The nanobody covers a surface of the target, a DUF669 domain-containing protein from Bacillota, that is made of β-strands and neighbouring loops and mixes aromatic, polar and charged side chains. All structures and binding effects here are computed by a model rather than measured.

Target sequence: MADIQDRALGWDEEISQESEFILLDEGDYDFKVEQIEKSYFNGSEKMAPCPQAIVHVLVNNKVKLKTNLFLNTKSEWKLSEFFISIGLKQKGEPLRMNWAAAQGKTGRLTISHREWNGEKYNEVKKFLEPEAKASWTGGTF

Starting nanobody: EVQLVESGGGLVQAGESLRLSCAASGSISNYLALGWYRQPPGKQREGVAAILGGGRLMYAESVKGRFAISKANAKNTVYLQMNSLRPEDTAVYYCKVIMGPDDYWGQGTQVTVSS

Co-folded model of the target and the binder:
């Protein structure tokens, strides 16, 4: 969890922080699927042409990001991670993908940083299984 | 195949303007980030301007206030408006996109600014 030390702001206090420019600490966050765009990847040396999902996520209720998922067998495991994260796929069970059903779903993901000219910006690193929380509930209470 | 083609370079005098274009073979909304880099003669390639995740615009300090990056999704094109050009802006300018997992570069376009 990013540090949530808060304070009240004065009514006339100067403010400057904007959601689109917030750099999150690297780590795991809640996210919501805001939009999924269906598109097409024209291919590269490493991956044949294939359909492409552009997934728009709202991370930590603050930061809008996008990430790509490729509908190609080479990256099928990433598709599974995404659908498991949002509760539409169970680990070990096949899924017939339903991208419309993903709209508005929530899950967890990892944020990492990329750099541009020494300046860091947020990147969606990977989607996390719901069980990242479940290990706490191991019933020992 | 991801293809990026830069155009709009040329020879200009200091103080003049140029507009570079980078035409993409596919929808530019597919890219997670996109930007312009340049390689001055005898120097390493350096970042000039970028549109990063969430639409954040970034500029190298040497070009702030003079250059503006933009895009036209309907035309699958990224632009670099270069105003108040200086001889030190002379370089080969490259378009770059981040697709995740890989990054892709254009072939480059030469900009030469004479005093």
């Amino acid at each position: 969890m990013a540090d949530i030390q808060d304070r009240a702001l004065g009514w006339d206090e100067e403010i400057s922080q904007e959601s689109e420019f917030i750099l999150l600490d690297e780590g795991d966050y809640d996210f919501k699927v805001e939009q999924i765009e269906k598109s097409y990847f024209n291919g590269s040396e490493k991956m044949a042409p294939c359909p492409q999902a552009i997934v728009h996520v709202l991370v930590n209720n603050k930061v809008k990001l996008k990430t790509n998922l490729f509908l190609n067998t080479k990256s099928e495991w990433k598709l599974s991670e995404f659908f498991i994260s949002i509760g539409l796929k169970q680990k070990g069970e096949p899924l017939r993908m339903n991208w419309a059903a993903a709209q508005g779903k929530t899950g967890r993901l990892t944020i990492s940083h990329r750099e541009w000219n020494g300046e860091k910006y947020n990147e969606v690193k990977k989607f996390l299984e719901p069980e990242a929380k479940a290990s706490w509930t191991g019933g020992t209470f | 195949e991801v293809q990026l083609v830069e155009s709009g370079g040329g020879l200009v005098q200091a103080g003049e303007s140029l507009r570079l274009s980078c035409a993409a073979s596919g929808s530019i909304s597919n890219y997670l980030a996109l930007g312009w880099y340049r390689q001055p003669p005898g120097k390493q390639r350096e970042g000039v301007a970028a549109i990063l995740g969430g639409g954040r615009l970034m500029y190298a300090e040497s070009v702030k206030g003079r250059f503006a990056i933009s895009k036209a999704n309907a035309k699958n094109t990224v632009y670099l408006q270069m105003n108040s050009l200086r001889p030190e802006d002379t370089a080969v300018y490259y378009c770059k996109v981040i697709m995740g997992p890989d990054d892709y570069w254009g072939q480059g376009t030469q900009v030469t600014v004479s005093s």

Numbering is sequential along each chain, not by an antibody scheme. Target residues are labelled as such, and all others belong to the nanobody. Each mutant is compared with the parent sequence, the best design up to that point.

## Leu32→Phe

Leu32 in CDR1 lies against target strand residues Lys66, Thr67 and Asn68. What Leu32→Phe is predicted to do to binding is weaken it greatly. The model finds no reliable placement for the mutant, perhaps because a rigid ring cannot fit where leucine sits so close to the strand.

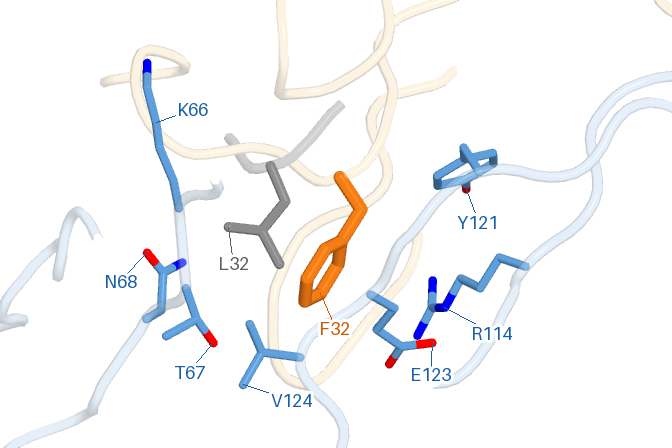
Leu32→Phe near target Lys66, Thr67 and Asn68, with the old side chain in gray, the new one in orange and target residues in blue. Only one of the repeated predictions is pictured each time, with dashes for its possible hydrogen bonds; the discussion ignores those that don't recur across predictions.

## Gly100→Arg

Gly100 in CDR3 only grazes target Phe70. In the calculations, Gly100→Arg appears to compromise binding severely, and no dependable complex emerges. Arginine may be too large here, or the loop may need the backbone freedom of glycine.

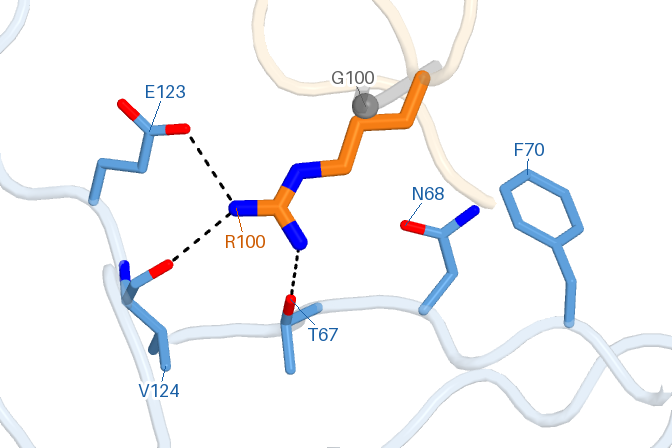
Gly100→Arg near target Asn68 and Phe70.

## Met99→Tyr and Asp102→Glu

In CDR3, Met99 rests on target Phe41 and Phe70 and makes a backbone hydrogen bond to target Asn68, while Asp102 forms a salt bridge with target Lys46. On this prediction, Met99→Tyr with Asp102→Glu would make binding weaker.

Tyr99 keeps target Phe41 and Asn68 and bonds to the backbone of target Asn42, but leaves target Phe70. Glu102 still touches target Lys46, without the salt bridge, and approaches the like charge of target Glu45. Tyr104 also loses its hydrogen bond to target Ser44. The longer acid may overreach its partner, though either replacement could be responsible.

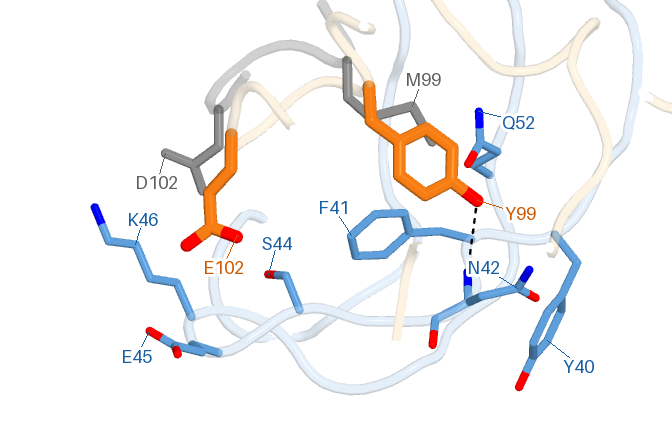
Met99→Tyr and Asp102→Glu near target Phe41, Asn42, Glu45 and Lys46.

## Gly26→His

Gly26 in CDR1 makes marginal contact with target Asn42. Taken on its own, Gly26→His appears to strongly disfavor modelled binding. The mutant has no trustworthy docked structure; the imidazole ring may be a poor fit beside this target loop.

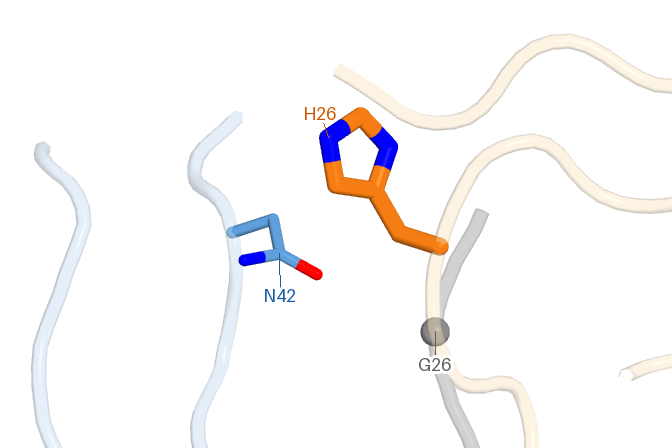
Gly26→His beside target Asn42.

## Arg56→Asn and Asp103→Thr

Arg56 in CDR2 leans on target Phe21, and Asp103 in CDR3 forms a salt bridge with target Arg114. Our calculations indicate that Arg56→Asn with Asp103→Thr heavily disfavors complex formation. The model cannot place the nanobody with any certainty. Losing arginine's reach or aspartate's charge could each explain this, and the two effects are not separated.

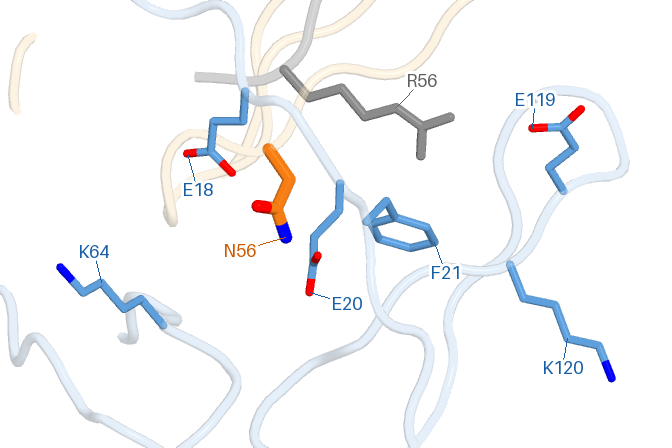
Arg56→Asn near target Phe21, Glu119 and Lys120.

## Leu52→Phe

Leu52 in CDR2 sits against target Tyr121. The predicted effect of Leu52→Phe is to weaken binding sharply, leaving no well-defined complex. Since both side chains are hydrophobic, size or shape is the likely problem.

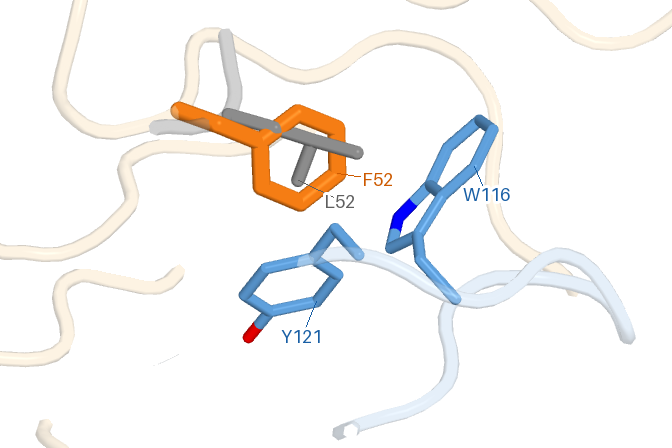
Leu52→Phe beside target Trp116 and Tyr121.

## Arg56→Phe and Met58→Ala

In CDR2, Arg56 contacts target Phe21, and Met58 lies across target Trp116 and Glu119. In the model, Arg56→Phe with Met58→Ala appears to compromise binding badly, and the binding mode is unresolved. The pair removes a positive charge near target Glu119 and most of a side chain covering the tryptophan; either loss might matter.

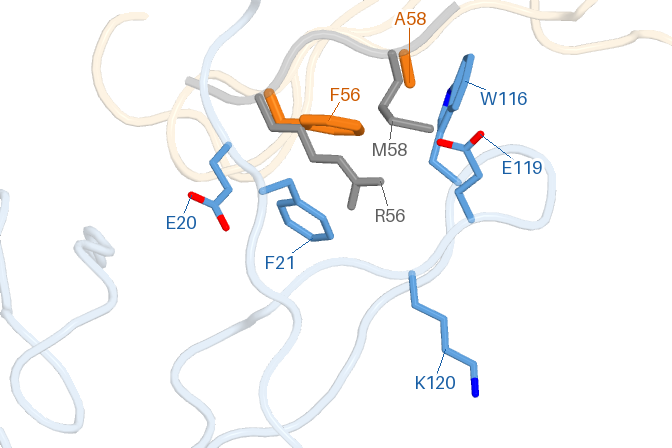
Arg56→Phe and Met58→Ala near target Phe21, Trp116 and Glu119.

## Met58→Val

This mutant changes only Met58, the CDR2 residue touching target Trp116 and Glu119. On this prediction, Met58→Val would make binding stronger. Val58 keeps the tryptophan contact and no longer reaches the glutamate. A compact side chain plausibly covers the indole ring without crowding the charged group, and has less flexibility to lose on binding. Val58 joins the parent sequence.

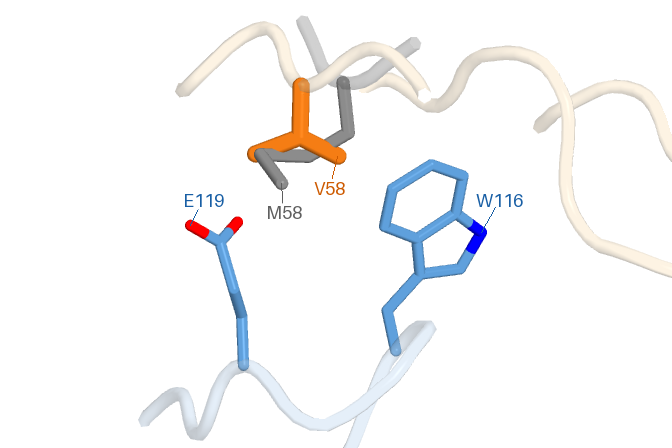
Met58→Val near target Trp116 and Glu119.

## Ala33→Asp

Ala33 in CDR1 just brushes target Tyr121. By itself, Ala33→Asp appears to disfavor predicted binding by a wide margin.

Asp33 gains a salt bridge with target Arg114 and a hydrogen bond to target Tyr121. However, Val2 loses its contacts with target Phe41 and Gly43, and Ser29 loses its backbone bond to target Lys66. The new bonds probably do not repay the cost of burying a charge and shifting the nanobody.

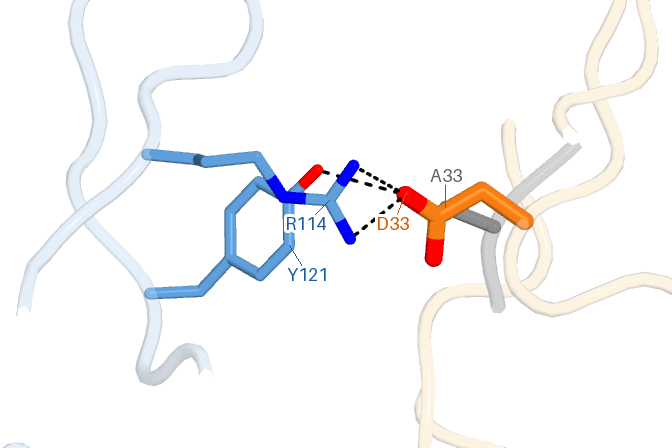
Ala33→Asp near target Arg114 and Tyr121.

## Leu57→Asn and Met99→Gly

Leu57 in CDR2 has no lasting contact with the target, whereas Met99 in CDR3 lies on target Phe41 and Phe70. Our calculations indicate that Leu57→Asn with Met99→Gly strongly disfavors complex formation, with no credible docked arrangement. Uncovering the two rings is a plausible cause, but an effect of Asn57 on CDR2 cannot be excluded.

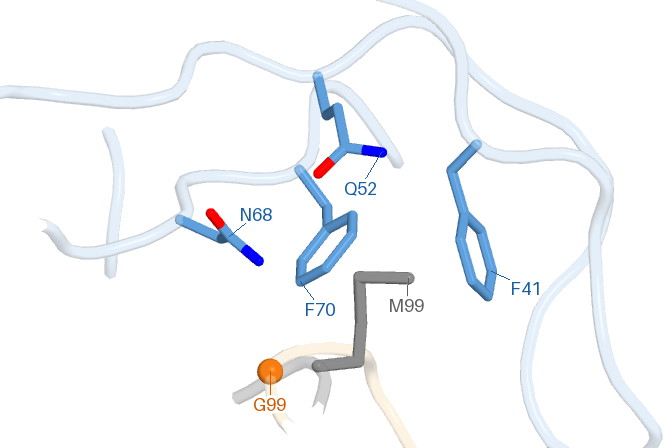
Met99→Gly near target Phe41, Asn68 and Phe70.

## Leu52→Ile

In the current parent sequence, Leu52 touches target Trp116 as well as Tyr121. What Leu52→Ile is expected to do to binding is weaken it greatly.

Ile52 touches the same two rings, while backbone bonds from Asn30 to target Gln52 and from Gly47 to target Asn117 disappear. These changes do not clearly explain so large an effect. Together with the phenylalanine mutant, the result suggests that the site needs leucine's particular shape.

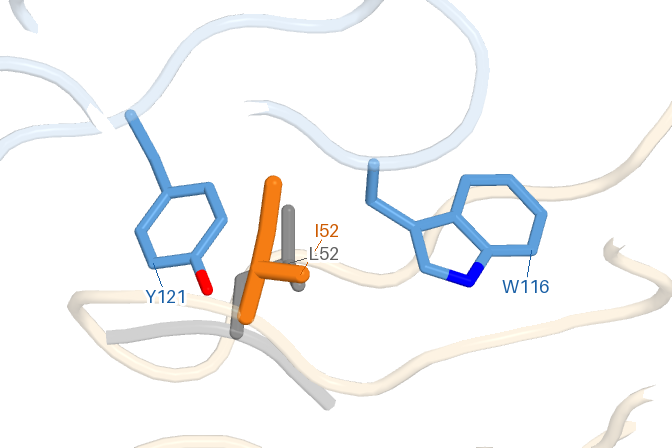
Leu52→Ile beside target Trp116 and Tyr121.

## Asp102→His

Asp102 in CDR3 lies against target Lys46 and pairs with its charge. Computationally, Asp102→His appears to compromise binding severely. His102 leaves the lysine for target Phe41, Met47 and Phe70, and this new packing seems not to make up for the salt bridge. Glu102 lost the same bridge, so both results fit a preference for a short acid.

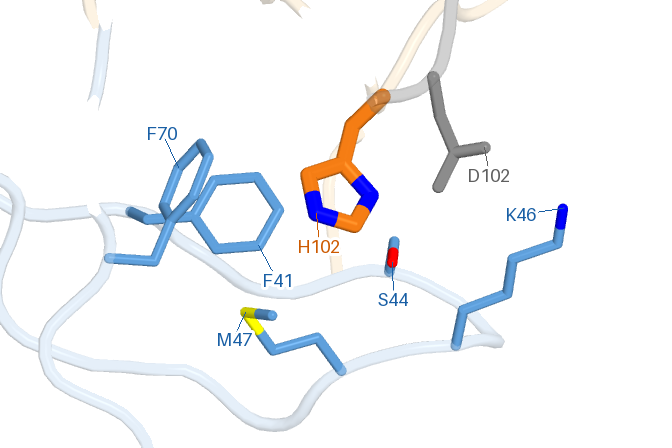
Asp102→His among target Phe41, Lys46, Met47 and Phe70.

## Asn30→Ala

Asn30 in CDR1 hydrogen-bonds to target Ser39 and the backbone of target Tyr40. It also rests on target Gln52, and its own backbone bonds to target Gln52 and Asn68. On this prediction, Asn30→Ala would leave binding about the same.

Ala30 keeps only the bond to target Asn68 and settles against target Ile54. The asparagine's bonds may be worth little more than those it would make with water. The parent sequence keeps Asn30.

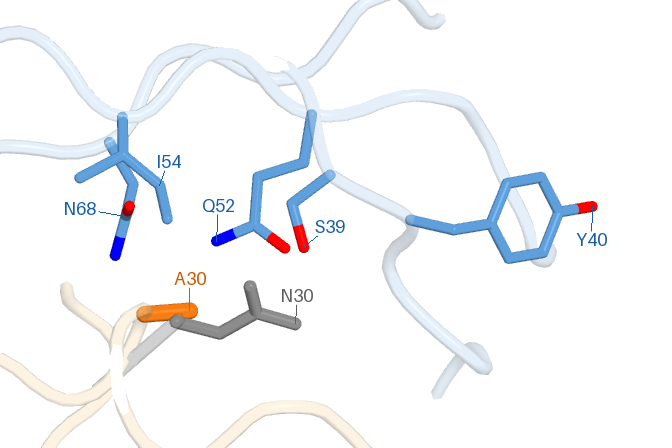
Asn30→Ala near target Ser39, Tyr40, Gln52, Ile54 and Asn68.

## Ile98→Val

Ile98 in CDR3 lies against target Arg114. Taken alone, Ile98→Val appears to favor modelled binding. Val98 makes the same contact, so the contacts offer no explanation; one carbon fewer may simply ease a tight fit. Val98 is carried forward alongside Val58.

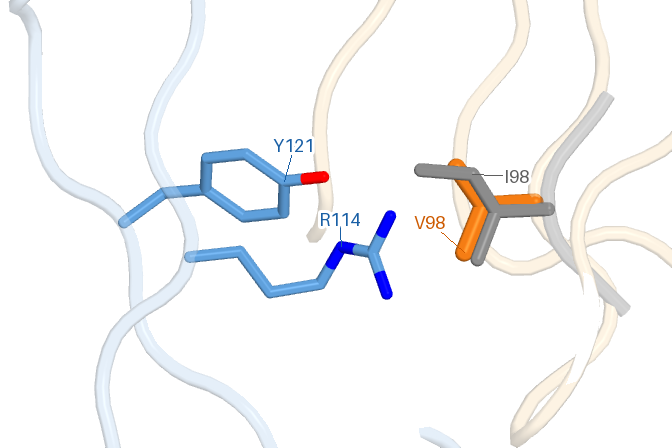
Ile98→Val near target Arg114 and Tyr121.

## Gly26→Asp and Asn30→Ala

In CDR1, Gly26 scarcely reaches target Asn42, while Asn30 bonds to target Ser39, Tyr40, Gln52 and Asn68. Our calculations indicate that Gly26→Asp with Asn30→Ala favors complex formation.

Asp26 hydrogen-bonds to both the side chain and the backbone of target Asn42, and Ala30 again meets target Ile54. Elsewhere, Ser29 gains a bond to target Glu37 and Arg56 one to the backbone of target Lys120, while Met99 loses its bond to target Asn68. Because Ala30 alone was about neutral in the previous parent sequence, Asp26 is the likelier source of the gain, although it is never tested alone. A small hydrogen-bond acceptor may fit where histidine's ring does not. Both replacements enter the parent sequence.

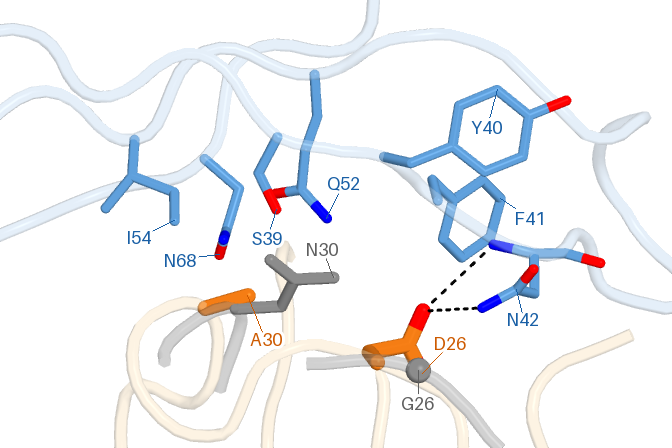
Gly26→Asp and Asn30→Ala near target Ser39, Asn42, Ile54 and Asn68.

## Gly54→Asn

Gly54 in CDR2 is barely within reach of target Phe21. What Gly54→Asn is predicted to do to binding is leave it roughly as it is. Asn54 rests on the phenylalanine, while Val98 loses contact with target Arg114, and the two changes may offset each other. The parent sequence keeps Gly54.

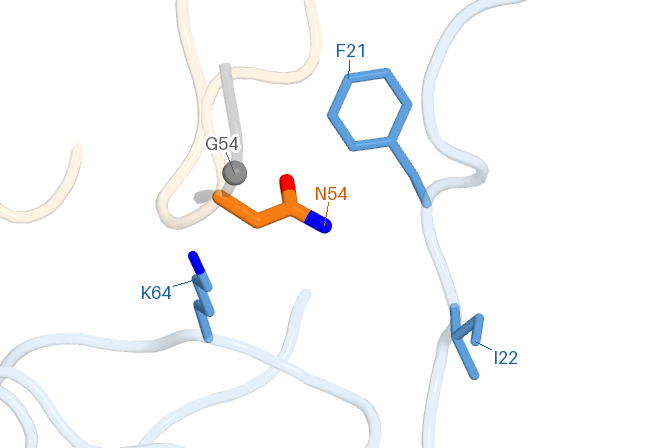
Gly54→Asn near target Phe21.

## The final design

The best design carries Gly26→Asp, Asn30→Ala, Met58→Val and Ile98→Val. It is predicted to bind far better than the starting nanobody, and the model is confident in its interface.

Final nanobody: EVQLVESGGGLVQAGESLRLSCAASDSISAYLALGWYRQPPGKQREGVAAILGGGRLVYAESVKGRFAISKANAKNTVYLQMNSLRPEDTAVYYCKVVMGPDDYWGQGTQVTVSS

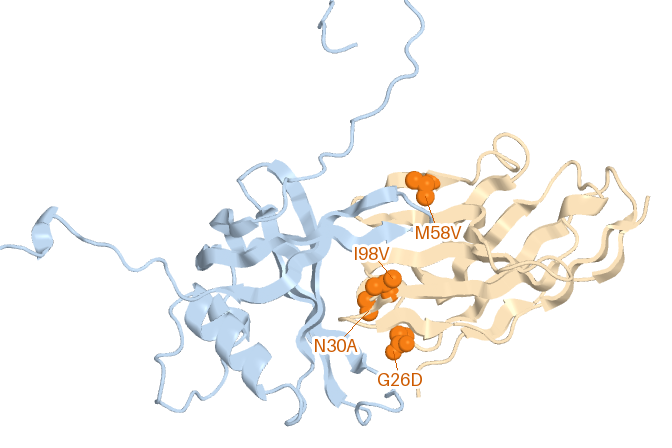
The final complex, with the target in pale blue, the nanobody in pale orange and the side chains that differ from the start as orange spheres.

## What the target wants

The predictions favor compact aliphatic side chains on the target's strands: Leu32 along target Lys66 to Asn68, Leu52 against target Trp116 and Tyr121, Val58 on target Trp116, and Val98 on target Arg114. Tyr37 and Ala50 also cover target Trp116, and Ala33 meets target Tyr121. Position 30 accepts alanine or asparagine, and position 54 glycine or asparagine.

They also favor short acids facing suitable partners: Asp102 at target Lys46 and, probably, Asp26 at target Asn42. Asp103 at target Arg114, Met99 on target Phe41, and Arg56 by target Phe21 and Glu119 look worth keeping, although each was changed only as part of a pair.

The predictions disfavor rings at positions 26, 32, 52 and 102, isoleucine at 52, arginine at 100 and aspartate at 33. A new contact is no guarantee of better predicted binding, even a salt bridge, when it displaces contacts already in place.